The site on this target, a Bet v I/Major latex protein domain-containing protein from Myrtoideae, poses a problem of mixed chemistry. Aromatic and aliphatic side chains lie among aspartates, lysines and open loop backbone, so a binder has to cover nonpolar surface without leaving the neighbouring polar groups short of partners. The binder here is a helical minibinder of 80 residues. All structures and effects on binding below come from computation rather than experiment.

Target sequence: MAQLVKVEAQVELESPAEKVFDIFRRKSYLFPEIAPHVVKDVKLVSGDWDSVGSVWLWTQCDSGSGKETFEAFDDETKSITFKCLDGVAMNFYKSLKSSLQFSPEGERCTAKAVLTYEKQNADVPDANKYLEFTRSLLISVDGYLLKA

Starting binder sequence: SIYTPEEQEEYERLTERLMYYVAELMKLIKKRGDPKARKRMKEVRKILREILAKYSPKFVEHPSFQFHRELAENLIKRSE

A model of the two together, with the target as the first chain:
Amino acid sequence: MAQLVKVEAQVELESPAEKVFDIFRRKSYLFPEIAPHVVKDVKLVSGDWDSVGSVWLWTQCDSGSGKETFEAFDDETKSITFKCLDGVAMNFYKSLKSSLQFSPEGERCTAKAVLTYEKQNADVPDANKYLEFTRSLLISVDGYLLKA
Amino acid sequence: SIYTPEEQEEYERLTERLMYYVAELMKLIKKRGDPKARKRMKEVRKILREILAKYSPKFVEHPSFQFHRELAENLIKRSE
Repeated sequence: MAQLVKVEAQVELESPAEKVFDIFRRKSYLFPEIAPHVVKDVKLVSGDWDSVGSVWLWTQCDSGSGKETFEAFDDETKSITFKCLDGVAMNFYKSLKSSLQFSPEGERCTAKAVLTYEKQNADVPDANKYLEFTRSLLISVDGYLLKA
Repeated sequence: SIYTPEEQEEYERLTERLMYYVAELMKLIKKRGDPKARKRMKEVRKILREILAKYSPKFVEHPSFQFHRELAENLIKRSE
């Protein structure tokens, strides 16, 4: 019985793909400044802010703390995969990954967010709130870049 | 934000309590053959319902509320 589920969303952004990608790729420490209503804090636990295998600890305003790792980057396609390692979410999911890909559309871009997860059991809802978290963060990053 | 800092903190406190008991109920369901676990499940279901009733009507629009309510309600039903 296949347990792995994918859900996805697309978000149209006014900022260039490269600028938005750069925030997620190298500058996650900015998230509390960019989106204080969603992210209370983010700290580097090990590695660097921009290296595969680095681990960071984030605290959401409504979901507690969790550790994530930068599992993969692809600078050519402007894609990033984050993997949840620890935290409240792991009570409900055996695995939870978020992938972002930024497709240029002139001076704008489309962000594709994909959540891939396996539930601990059938009683766990789909990961809609994590997709909404990602959407909110994307919109906040876009707004931040447009004001700069 | 449509919530004051005090409202946001109350939402977070209620949700933290809810998720604590949700996690307990998940563990108890795996032990449903044990009479002590069944008794505790009944107590935890009551606690979860009481917490859910404490959410202000304003919080139904909170971005994460639907997920947390649905999870708790699913587990309450599964444990019955």

The starting binder meets the target with helices 1 and 3. Helix 1 runs from target C61 and D62 to target F92, while helix 3 runs from target D62 past K129 to the loop bearing D123, V124 and P125. Each mutant is built on and compared with the working design, meaning the best design up to that point.

Carrying E12F, the binder forms an interaction with the target that is predicted to roughly match that of the working design. Binder E12, in helix 1, makes a salt bridge with target K40 and rests against C61. Phenylalanine gives up the bridge and lies against target C61 and D62, so added packing may offset the lost charge pair. The edit is not kept.

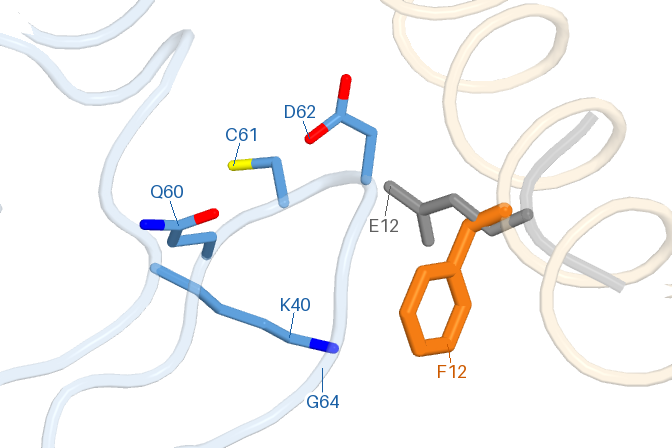
E12F, with the old side chain in gray, the new one in orange, and target residues including K40, C61 and D62 in blue. The close-ups each come from a single predicted structure, whose polar contacts are dashed; the text goes by what most predictions agree on, which may be fewer bonds.

After Q8M+R78L, the binder is expected to show a loss in affinity relative to the working design. Binder Q8, in helix 1, only grazes target C61 and D62, whereas R78, in helix 3, lies against target D123 and forms a salt bridge with it. The mutant cannot be placed reliably on the target. Leucine's inability to pair with aspartate is a plausible cause, but the edits are not tested separately, and both are dropped.

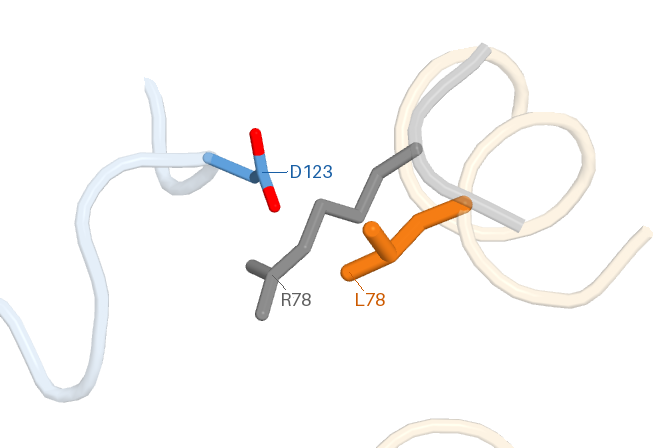
R78L beside target D123.

If the binder takes on E70W, its predicted engagement with the target is impaired. Binder E70, in helix 3, sits against target P125. Tryptophan can stack well on proline, but this mutant has no dependable pose, and the large rigid ring may be hard to fit beside this loop. E70 stays.

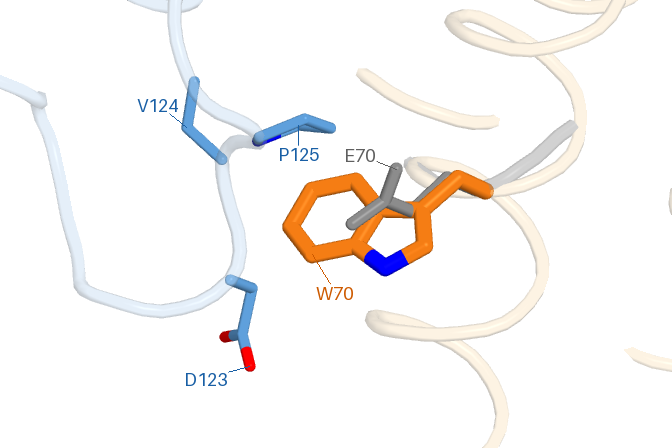
E70W laid onto the earlier design's pose, with target D123, V124 and P125.

Our model estimates that L71V diminishes binding. Binder L71 reaches from helix 3 into a nonpolar patch formed by target F92, V124 and P125. The mutant's placement is uncertain, but valine is shorter and less suited to a helix, so it probably fills this space less well. Leucine is retained.

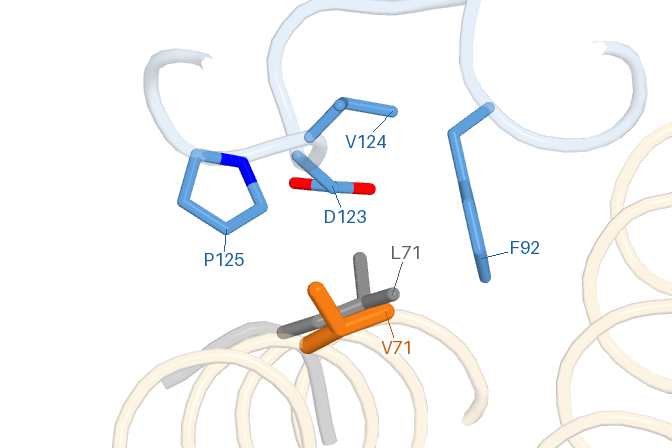
L71V among target F92, D123, V124 and P125.

The E70D+R78M mutant is predicted to bind the target less tightly than the working design. Both edits fall in helix 3: aspartate shortens the side chain that meets target P125, and methionine removes the charge that pairs with target D123. Either could matter, and no trustworthy pose is available to tell them apart. Neither is carried forward.

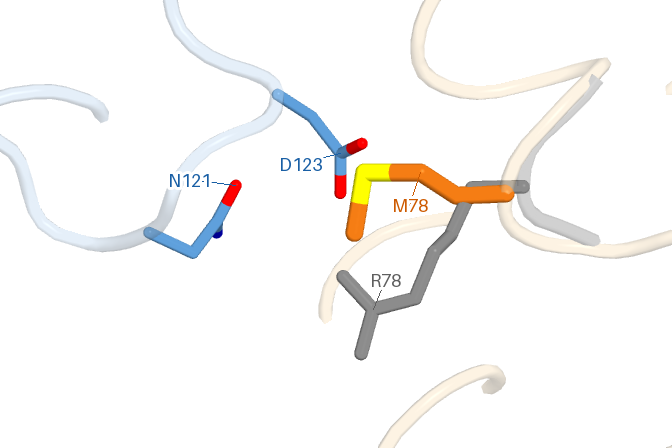
R78M laid onto the earlier design's pose, near target N121 and D123.

Carrying E70S+L71V, the binder forms a modelled interaction that is weaker than that of the working design. The edits trim adjacent side chains that together cover target F92, V124 and P125, and the resulting contacts cannot be assigned with confidence. Since L71V is unfavorable alone, this says little about serine at binder position 70. Both edits are set aside.

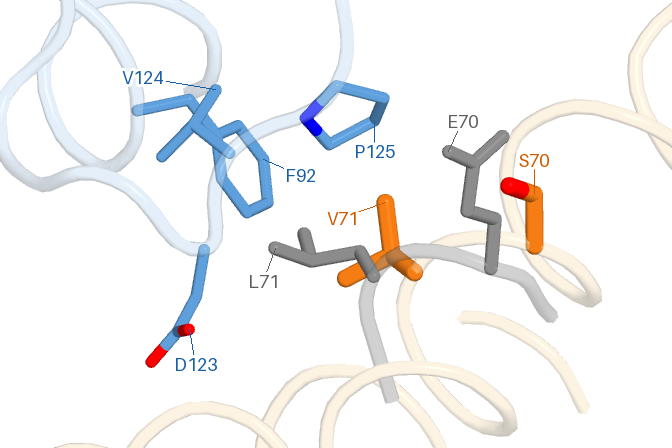
E70S+L71V with target F92, D123, V124 and P125.

After N74H, the binder shows a computed loss in affinity relative to the working design. Binder N74, in helix 3, touches target D123 and hydrogen bonds to its backbone. Such a bond depends on distance and angle, which the bulkier histidine ring may not reproduce, although the mutant yields no firm pose to confirm this. N74 remains.

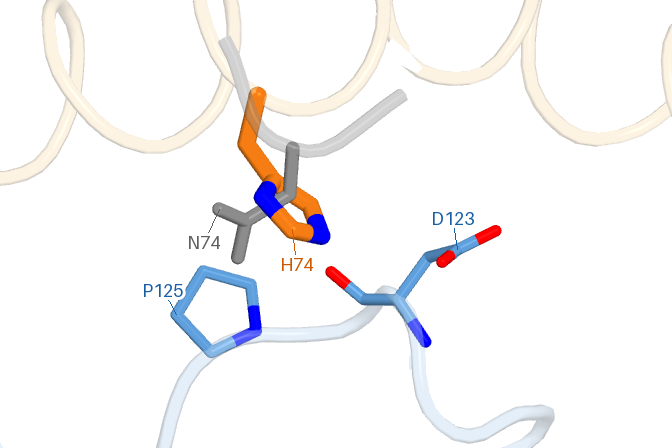
N74H next to target D123 and P125.

If the binder takes on S64K, its engagement with the target is expected to be impaired. Binder S64, early in helix 3, hydrogen bonds to target D62. Lysine could in principle pair with that aspartate, yet the mutant finds no convincing placement. A long cationic side chain may be crowded here, or repelled by target K129. The edit is dropped.

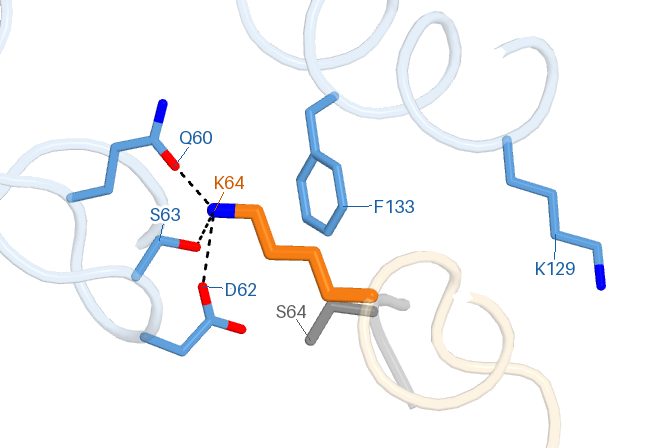
S64K with nearby target residues, including D62, S63 and K129.

Our model estimates that Y11V boosts binding. Binder Y11, in helix 1, leans on target D62, while valine makes no lasting contact with the target. Elsewhere, binder F67 gains contact with target F92 and binder L71 with target D123. Binder V22 and M26 leave F92, and binder S64 loses its hydrogen bond to D62. Removing the large ring may let the binder settle differently, though these mixed changes do not clearly explain the gain. Y11V enters the working design.

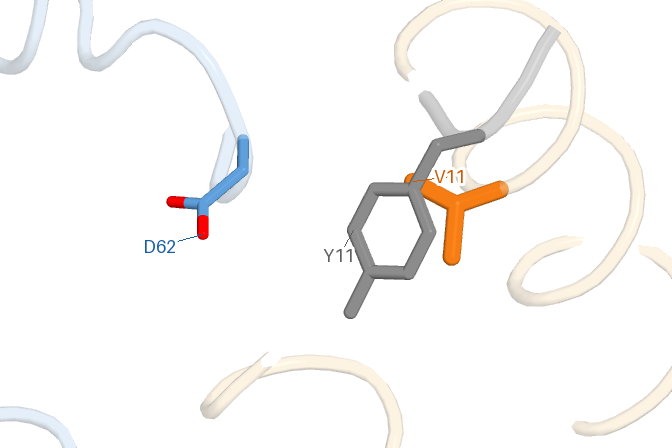
Y11V beside target D62.

Taken alone, the S64R edit is predicted to make the binder hold the target far less tightly than the working design does. Binder S64 now simply rests against target D62, and arginine leaves the complex without a reliable pose. Together with S64K, this suggests that a long, positively charged side chain fits poorly here despite the nearby acid. Serine stays.

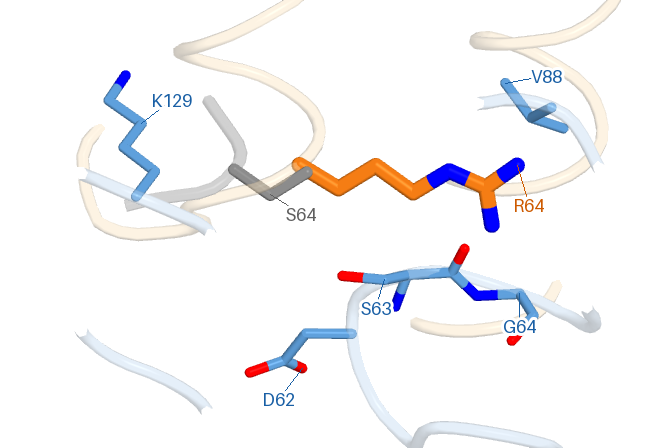
S64R with target D62, S63, G64, V88 and K129.

Carrying M19E+F67W, the binder forms an interaction that is computed to be stronger than that of the working design. In helix 1, binder M19 touches target F92; glutamate keeps that contact, reaches target V88 and forms a salt bridge with target K129. In helix 3, binder F67 nestles among target F92, Y93, P125 and K129; tryptophan keeps these neighbours and adds hydrogen bonds to target Y93 and the backbone of D126. Binder V22 and M26 also return to F92, and binder H68 hydrogen bonds to K129, while binder H62 parts from target D62.

Each new side chain combines packing with a polar group, which seems to suit this mixed surface, but their separate contributions are unknown. Both edits join the working design.

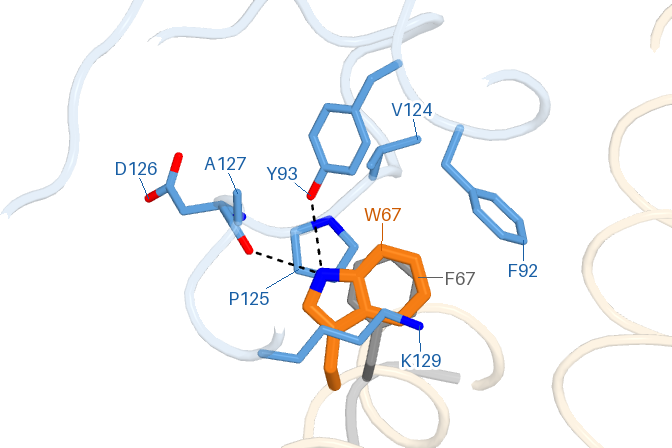
F67W among target residues including F92, Y93, P125, D126 and K129.

After V22A, the binder is expected to show a large gain in affinity over the working design. Binder position 22, in helix 1, touches target F92 as either valine or alanine. Binder S64 gains contact with target K129, binder H68 loses its packing and hydrogen bond there, and binder L71 leaves target D123. A smaller, helix-favoring side chain may let helix 1 sit more comfortably against the F92 ring, though the contacts alone do not account for the size of the effect. V22A is carried forward.

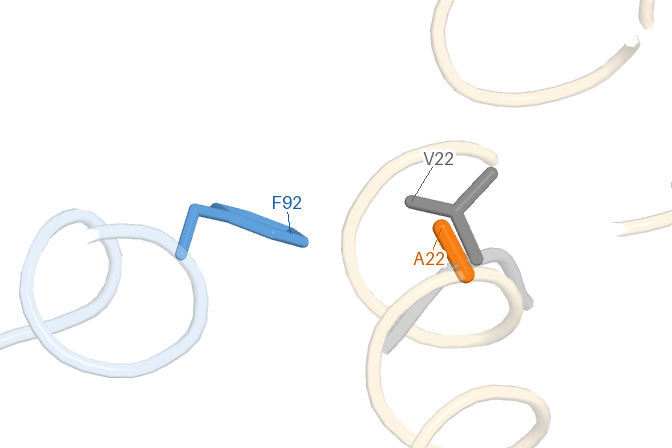
V22A beside target F92.

If the binder takes on E70L, its modelled engagement with the target is essentially preserved. Leucine lies against target P125 just as glutamate does. This suggests that the contact depends on the carbon portion of a medium-sized side chain more than on its charge. The working design keeps E70.

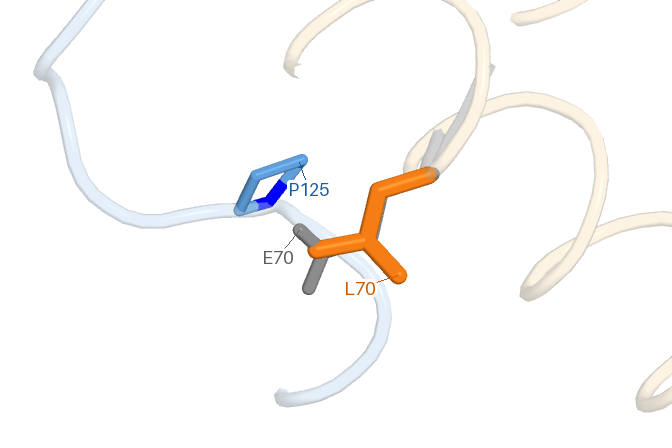
E70L next to target P125.

Our model estimates that W67V greatly diminishes binding. Binder W67 spans target F92, Y93, P125 and K129 and hydrogen bonds to Y93 and the D126 backbone. No secure pose emerges for the mutant, but a valine side chain has neither that reach nor any hydrogen-bonding group, which probably leaves the middle of the site poorly filled. Tryptophan is retained.

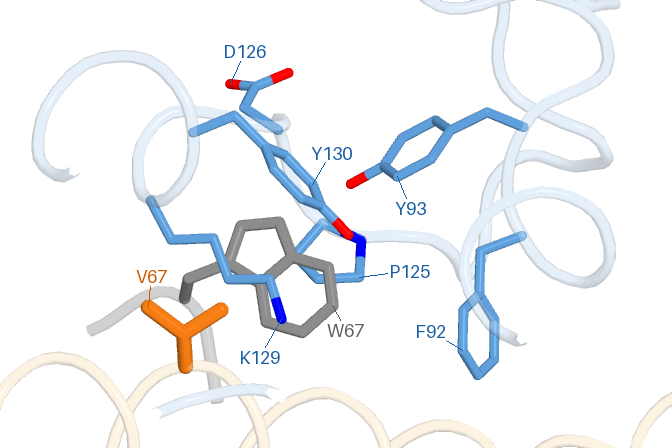
W67V with target F92, Y93, P125, D126, K129 and Y130.

Taken alone, the A23M mutant is predicted to bind less tightly than the working design. Binder A23, in helix 1, sits against target N91 and F92, and methionine touches the same residues. However, binder A22 loses contact with target F92, binder M26 with target Q120, and binder S64 with target K129. The longer side chain may prop the helix away from the surface. The edit is not kept.

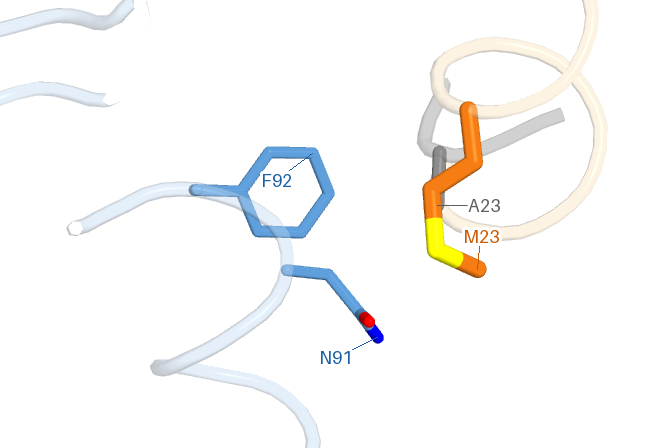
A23M beside target N91 and F92.

Carrying E12K+E70Y, the binder forms a predicted interaction that is far weaker than that of the working design. Binder E12 by now lies against target C61 and D62, which lysine only brushes. Tyrosine at binder position 70 keeps the contact with target P125, while binder S64 separates from target K129. Reversing the charge near target K40 could be costly, as could an aromatic ring at position 70, given E70W. The two effects cannot be separated, and both edits are dropped.

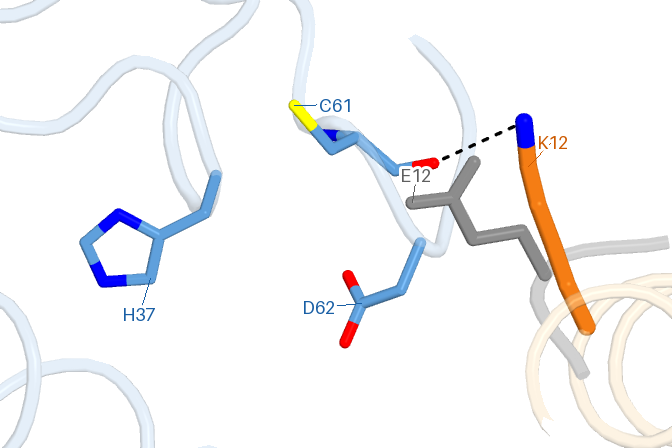
E12K with target H37, C61 and D62.

After E12D+R78Y, the binder shows a large computed loss in affinity relative to the working design. In place of glutamate's packing against target C61 and D62, binder D12 forms a salt bridge with target K40 and a hydrogen bond to the D62 backbone, but it also comes close to the negative charge of D62. Binder Y78 still touches target D123 but lacks arginine's salt bridge. Binder M26 gains contact with target V124, and binder H68 replaces S64 against target K129. Repulsion, the missing charge pair or both may outweigh the new contacts. Neither edit is adopted.

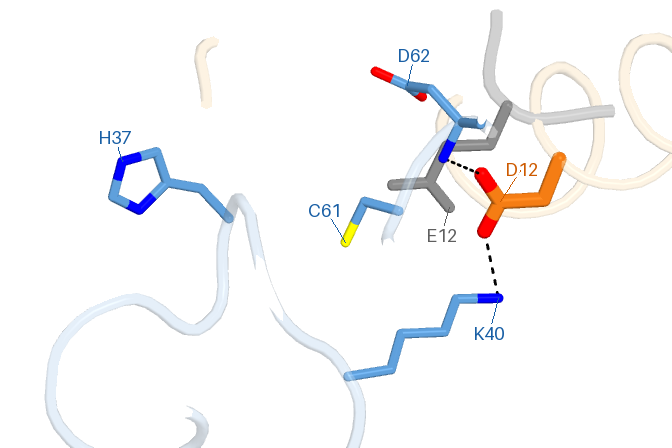
E12D with target H37, K40, C61 and D62.

If the binder takes on A23G, its engagement with the target is predicted to be impaired. Without alanine's methyl group, this position loses target N91 and only skims F92. Binder H68 gains packing and a hydrogen bond at target K129, which binder S64 no longer reaches. Glycine may leave a gap and loosen helix 1, and with A23M it points to alanine as a good size for this spot. A23 stays.

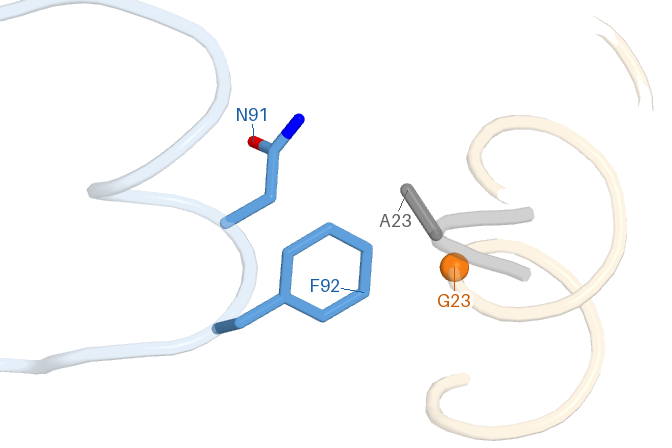
A23G beside target N91 and F92.

The best design of the series carries Y11V+M19E+V22A+F67W. It is predicted to bind far better than the starting design, and its interface is modelled with confidence.

Final binder sequence: SIYTPEEQEEVERLTERLEYYAAELMKLIKKRGDPKARKRMKEVRKILREILAKYSPKFVEHPSFQWHRELAENLIKRSE

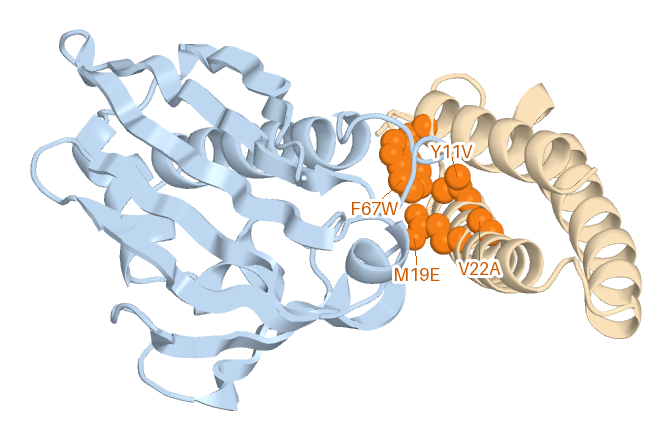
The whole final complex, with the target in pale blue, the binder in pale orange, and the side chains that differ from the start as orange spheres.

The predictions favor a binder that fits closely around target F92 and P125 while pairing with the polar groups beside them. At the centre, they favor tryptophan at binder position 67, for broad packing and hydrogen bonds to target Y93 and the D126 backbone, together with glutamate at binder position 19 opposite target K129. Around F92, they favor alanine at binder positions 22 and 23 and leucine at 71, with binder M26 adding contact. Target D123 is best met by binder N74 at its backbone and binder R78 at its charge, although R78 is only ever changed alongside another edit. Near target D62, binder position 11 does better with valine than with tyrosine.

There is some latitude at binder position 12, which accepts phenylalanine in the starting design, and at 70, which accepts leucine in the final one. In the binder, the predictions argue against long cationic side chains at 64, valine at 67 or 71, tryptophan at 70, histidine at 74, and either methionine or glycine at 23.